The chemical problem at this site is to cover a largely nonpolar helical surface while also satisfying the aspartates, arginines and loop backbone around it. The target is the carrier domain of enterobactin synthase component B from Shigella flexneri.

Target sequence: APIPASKAALREVILPLLDESDEPFDDDNLIDYGLDSVRMMALAARWRKVHGDIDFVMLAKNPTIDAWWKLLSREV

The starting minibinder, 91 residues long: MRVDSKEEAEKILKEFFKDNMGIDDINTLRSFGLIPIEKVGEDDEGFTYFRFINSPPIKSKKPTSVEFEYNGYIIVFFTKDGKLQLKIKKQ

This is the structural model for those sequences.
Amino acid sequence: APIPASKAALREVILPLLDESDEPFDDDNLIDYGLDSVRMMALAARWRKVHGDIDFVMLAKNPTIDAWWKLLSREV
Amino acid sequence: MRVDSKEEAEKILKEFFKDNMGIDDINTLRSFGLIPIEKVGEDDEGFTYFRFINSPPIKSKKPTSVEFEYNGYIIVFFTKDGKLQLKIKKQ
Repeated sequence: APIPASKAALREVILPLLDESDEPFDDDNLIDYGLDSVRMMALAARWRKVHGDIDFVMLAKNPTIDAWWKLLSREV
Repeated sequence: MRVDSKEEAEKILKEFFKDNMGIDDINTLRSFGLIPIEKVGEDDEGFTYFRFINSPPIKSKKPTSVEFEYNGYIIVFFTKDGKLQLKIKKQ
């Protein structure tokens, strides 16, 4: 699917992109867990195909599972 | 006809970031370390390579890249040696 269907599915997309073995809490800053700008650019481009208002700035402003799930779970 | 100057590449990037990444002013680009850039090389396939002078170090050990087709260019962002890098080619 082009976007995760659940918060659990979002975690499964994000966890392989991190360099920590411990899982972040939903409100942890993903950059502190090793997420980088290249990966954020790729996610923004992918998710923008469904939610046209999503962009890199939106993801980078609050790089957390909670913030991103809020954006992704909106009705299209 | 290669993209061979930082000025040309920065113009392409500014338009790209506005159209695709929601960054519509130069101060925001600077704050993310996405300008200035400097040329660091070329390859035999037509790509010109740039580094981001002020980008923050990348913590992830896993190399990655992402490719975009934009306005007749191929733009690739990738990681190398803990740093964000860029290569651009005219199609």

All structures and outcomes here are computed predictions, with no binding measurements behind them.

At the start, the binder's Phe17, Met21 and Phe77 gather around target Met41, while its Met21, Ile23 and Phe32 cover target Phe56. Along binder strand 3, Thr64, Val66 and Phe68 follow the target helix from Val38 to Ala45. A binder loop adds polar contacts, including a salt bridge from Lys59 to target Asp32. Each step mutates the best design so far, which I call the reference.

Step 1, L34G/F77Y, scores far below the reference. Binder Phe77 normally rests against target Met41, which Leu34 only grazes, and the variant has no reliably modelled placement. Burying a hydroxyl could be costly, as could loosening a loop with glycine, but the two effects cannot be separated.

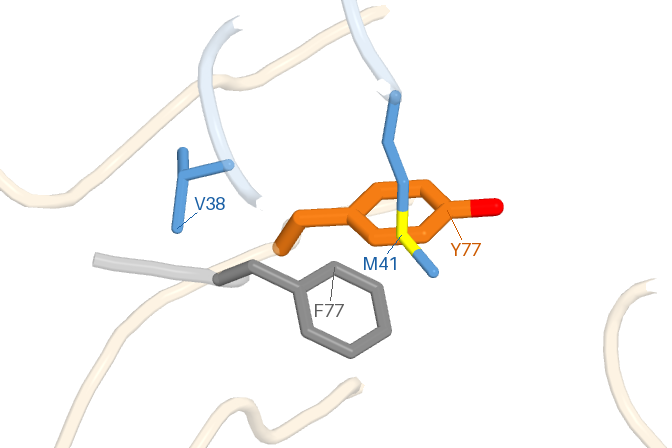
F77Y near target Val38 and Met41, with the old side chain gray, the new one orange and target residues blue. Only one of the repeated predictions is pictured each time, with dashes for its possible hydrogen bonds; the description keeps to bonds found in a majority of the models.

Step 2 tries F17I/L84F, and predicted binding is much weaker. In the reference, binder Phe17 meets target Met41 and Leu84 brushes target Ser37 and Val38. Trading aromatic and aliphatic shapes may upset this fit, though the new complex is too uncertain to show how.

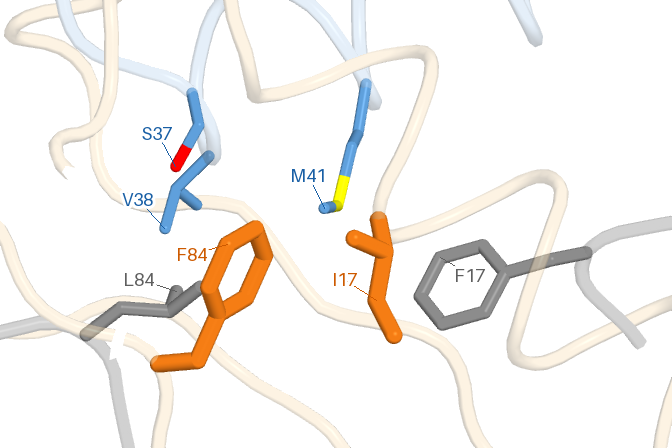
L84F and F17I with target Ser37, Val38 and Met41.

In step 3, P63F/T79L scores below the reference. Binder position 63 makes no consistent contact either way, while Leu79 settles against target Asp36 and Val38, which threonine hardly reached. More contact need not help: leucine may shield a carboxylate from water, or the loop may miss its rigid proline.

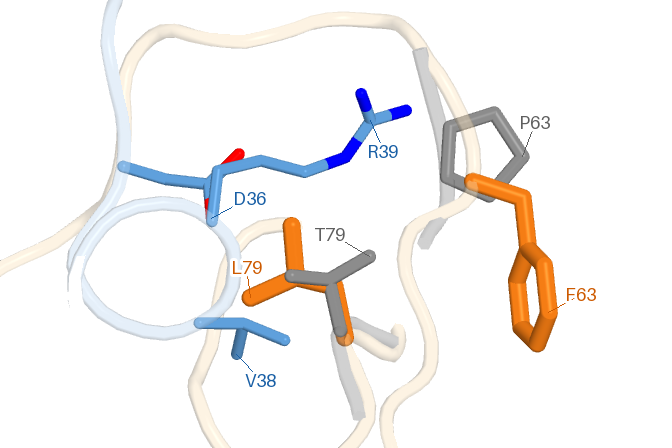
T79L and P63F with target Asp36, Val38 and Arg39.

Step 4, N20Y/T64Q, gives weaker predicted binding. Binder Tyr20 gains a backbone hydrogen bond to target Arg48. Gln64 keeps threonine's packing against target Val38 and Arg39 and adds a hydrogen bond to the arginine, while the backbone of binder Lys61 bonds to target Asp19. These gains leave the decline unexplained.

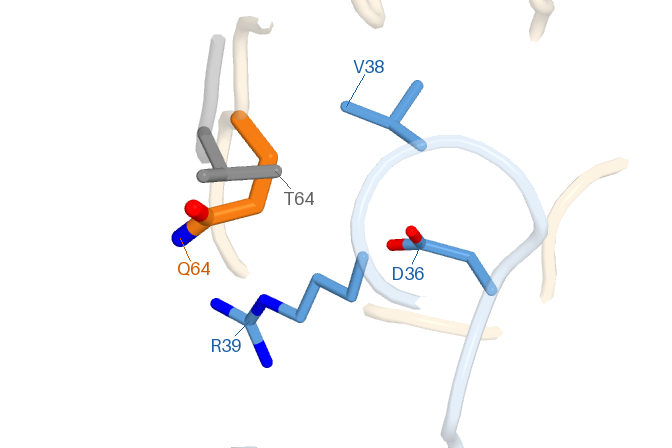
T64Q beside target Asp36, Val38 and Arg39.

With I23L/F77Q, step 5 lands far below the reference. Binder Ile23 had covered target Phe56 and Val57, and Phe77 had covered target Met41; no dependable arrangement emerges for the variant. A polar amide is plausibly a poor substitute for a ring beside methionine, although leucine's different branching could also matter.

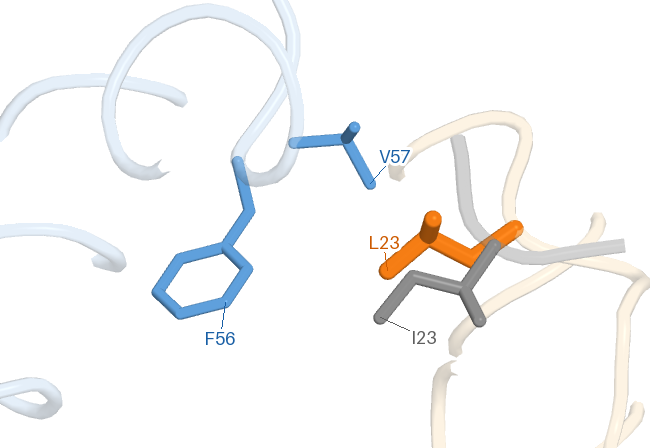
I23L beside target Phe56 and Val57.

Step 6 introduces G22F/T64I, which greatly weakens predicted binding. Beforehand, binder Gly22 skims target Asp55 and Thr64 lies against target Val38 and Arg39; afterwards, the binder's position is uncertain. The loop may need glycine's backbone freedom, or position 64 may need a polar group near the arginine.

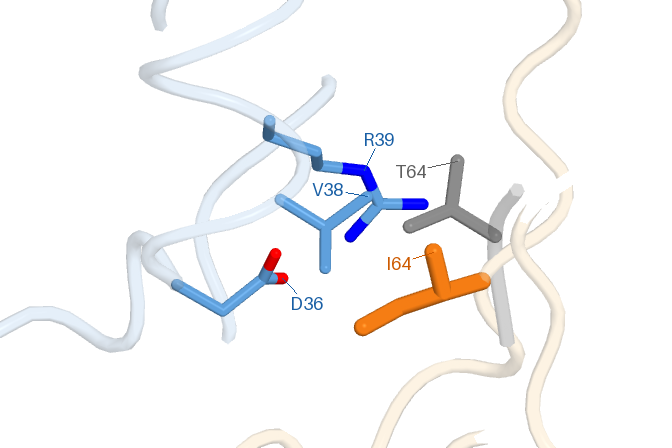
T64I with target Asp36, Val38 and Arg39.

For step 7, F17Y/I58K, the score falls below the reference. Binder Lys58 keeps isoleucine's contact with target Asp36 and adds a salt bridge to it. However, Tyr17 lacks phenylalanine's steady contact with target Met41, and binder Met21 stops packing against target Phe56. Pairing charges means partly stripping them of water, so the bridge may bring little net gain.

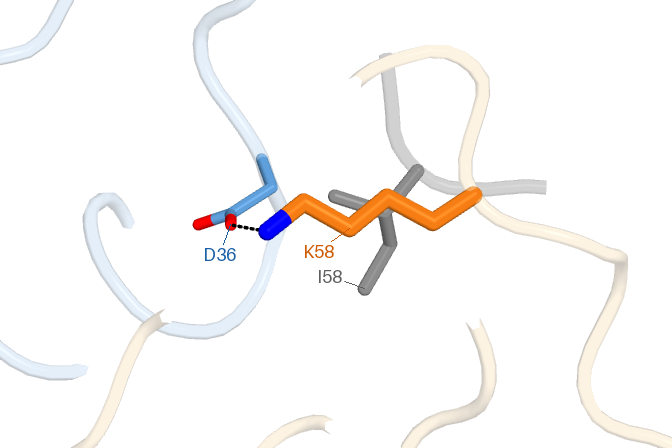
I58K next to target Asp36.

Step 8 is N20Q/T64L, and it scores far below the reference. Binder Gln20 gains a backbone hydrogen bond to target Arg48, Leu64 retains the contacts with target Val38 and Arg39, and binder Leu84 now leans on that valine. The contacts do not explain the drop, though, as in step 6, position 64 has become larger and nonpolar.

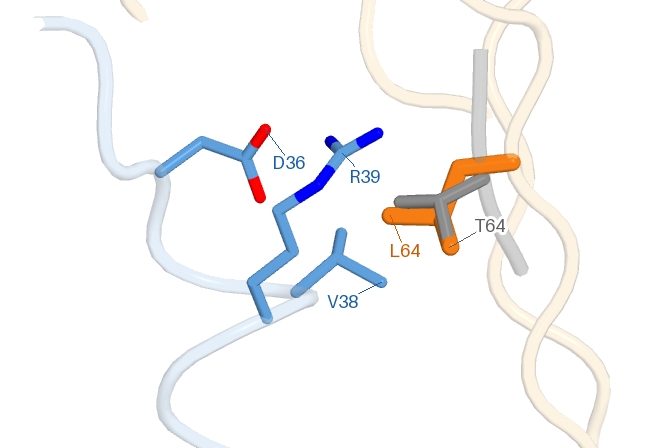
T64L alongside target Asp36, Val38 and Arg39.

P63D/F68N, in step 9, makes predicted binding much weaker. Binder Pro63 had no steady partner, whereas Phe68 covered target Ala45. The variant cannot be placed with confidence, so I can only infer that asparagine covers alanine poorly, or that aspartate is unwelcome in a loop facing an acidic surface.

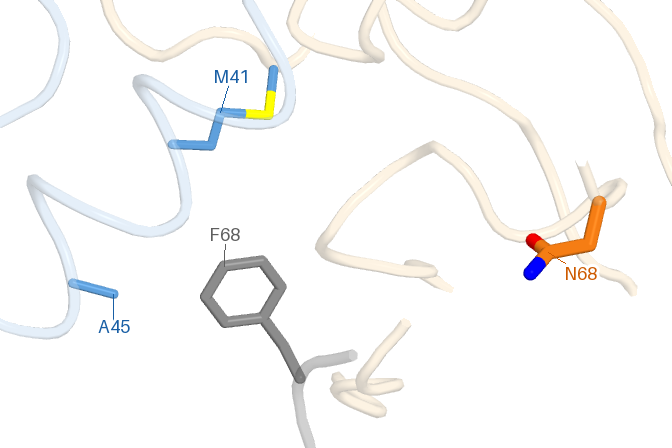
F68N with target Met41 and Ala45.

Step 10 makes the neighbouring mutations M21L/G22Y and scores far below the reference. Binder Met21 had touched target Met41 and Phe56 and shared a backbone hydrogen bond with the latter, with Gly22 near target Asp55. The new contacts cannot be read reliably. A branched side chain followed by a bulky ring may disturb that close backbone approach.

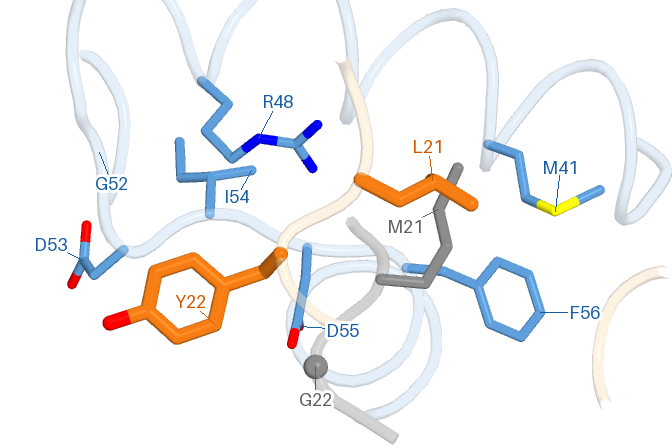
M21L and G22Y among target residues including Met41, Asp55 and Phe56.

Step 11, T64S/I74T, scores above the reference. Binder Ser64 keeps the packing against target Val38 and Arg39 and adds a hydrogen bond to target Asp36. In the adjoining loop, Ser60 now bonds to the backbone of target Gly34, and the Lys61 backbone to target Asp19.

Dropping threonine's methyl while keeping its hydroxyl may let this loop settle, which fits the poorer results with the larger glutamine, isoleucine and leucine. Binder position 74 has no consistent target contact before or after, but an indirect contribution remains possible. Both mutations carry forward.

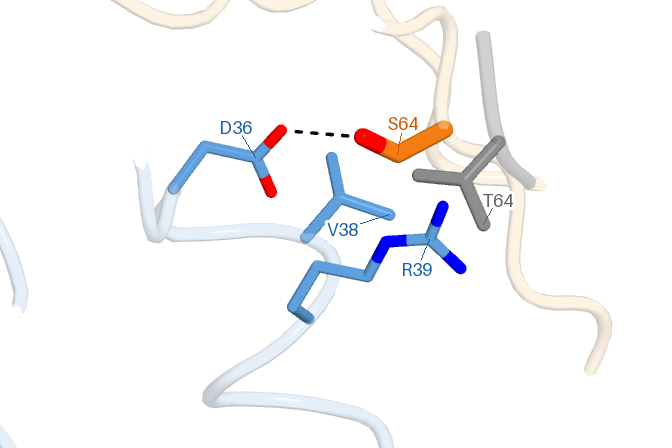
T64S near target Asp36, Val38 and Arg39.

In step 12, F32E/K62M leaves predicted binding far weaker than the new reference. Binder Phe32 had spanned target Phe56, Val57 and Ala60, while Lys62 lay against target Leu18 and hydrogen-bonded to the backbone of target Pro16 and Leu18. No trustworthy complex results. Either change could be responsible, since one brings charge to a nonpolar patch and the other removes a side-chain donor.

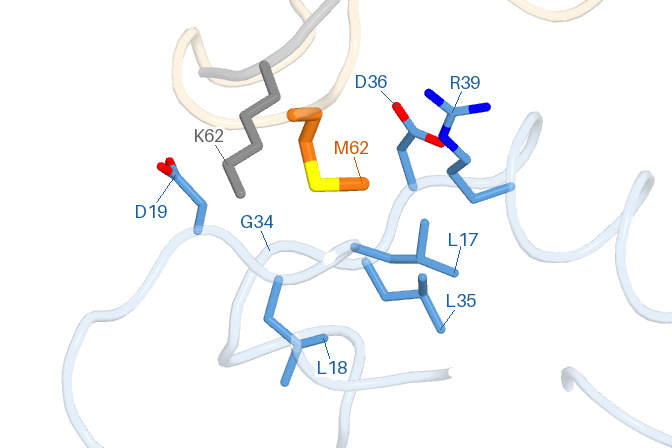
K62M with target residues including Leu18, Asp19 and Asp36.

Step 13 brings S55A/V66A, and predicted binding is stronger. Binder position 55 still has no regular target contact. Ala66 only grazes target Val38 and Ala42, which valine packed against, but binder Phe77 now reaches Val38. A smaller side chain may let the neighbouring strand approach, although neither mutation is tested alone. Both join the reference.

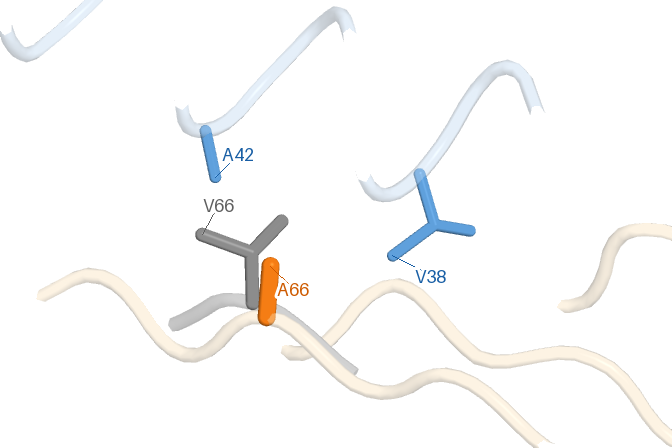
V66A opposite target Val38 and Ala42.

G22K/F68V, step 14, scores far below the reference. Binder Gly22 had lightly touched target Arg48 and Asp55, and Phe68 had rested on target Ala45; the variant's binding mode is unresolved. Valine may lack the reach of the ring, and lysine may not suit a loop shaped around glycine.

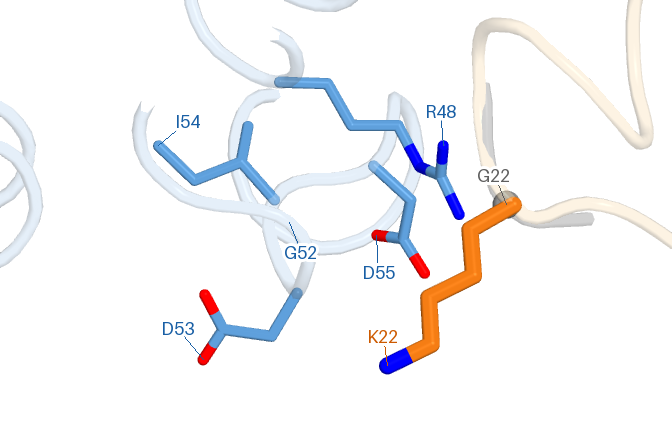
G22K with target residues including Arg48 and Asp55.

Step 15 tests A66I/G82K, and predicted binding weakens. Binder Ile66 restores packing against target Val38 and Ala42, while position 82 remains without a steady partner. Meanwhile, binder Phe77 loses target Val38, and Lys62 loses its packing against target Leu18. This mirrors step 13 and suggests that bulk at 66 holds other parts of the binder away.

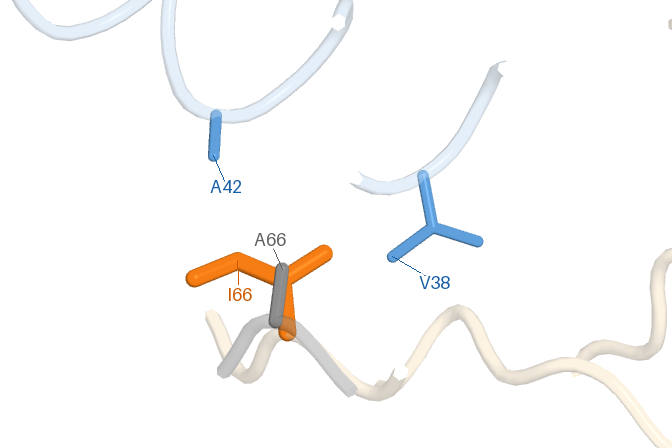
A66I facing target Val38 and Ala42.

In step 16, F17Y/K89R scores above the reference and is kept. Binder Tyr17 gives up the steady contact with target Met41, and neither lysine nor arginine at 89 engages the target consistently, so the contacts offer no explanation. F17Y also appears in the lower-scoring step 7, with another partner and background, so tyrosine cannot simply take the credit.

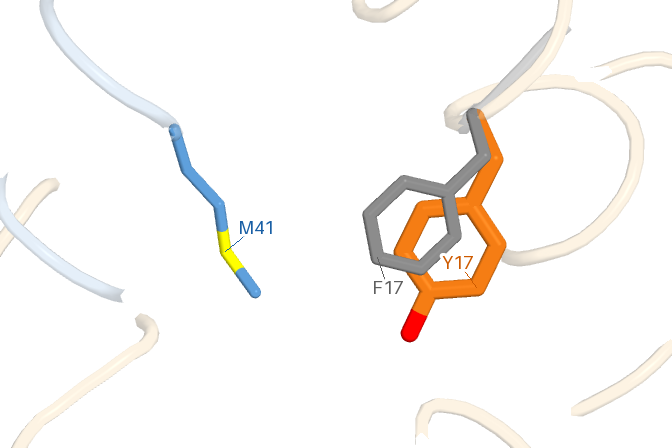
F17Y with target Met41.

The design from step 16 is the best overall. It carries F17Y/S55A/T64S/V66A/I74T/K89R, scores far above the start and has a confidently predicted interface.

Final sequence: MRVDSKEEAEKILKEFYKDNMGIDDINTLRSFGLIPIEKVGEDDEGFTYFRFINAPPIKSKKPSSAEFEYNGYTIVFFTKDGKLQLKIRKQ

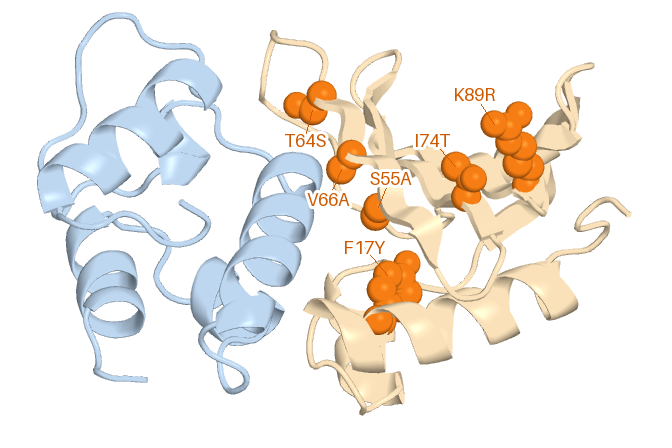
The whole final complex, with the target pale blue, the binder pale orange and side chains that differ from the start as orange spheres.

For this target, the predictions favor nonpolar cover over the helices: binder Phe77 on target Val38 and Met41, Phe68 on target Ala45, and Ile23 and Phe32 on the patch around target Phe56. Binder Met21 links these regions, touching target Met41 and pairing its backbone with that of Phe56. Along the polar edge, they favor hydrogen-bond donors: binder Lys59 for target Asp32, Ser60 and the Lys61 backbone for target Asp19, and Lys62 for the target's loop backbone.

On strand 3, small residues appear to fit best, with serine at 64 bonding to target Asp36 and Arg39 and alanine at 66 leaving room for close approach. The predictions argue against adding bulk at those positions, replacing binder Gly22, or making Phe32, Phe68 or Phe77 polar, though each warning rests on paired mutations. They favor the fit of the whole surface over any extra local contact.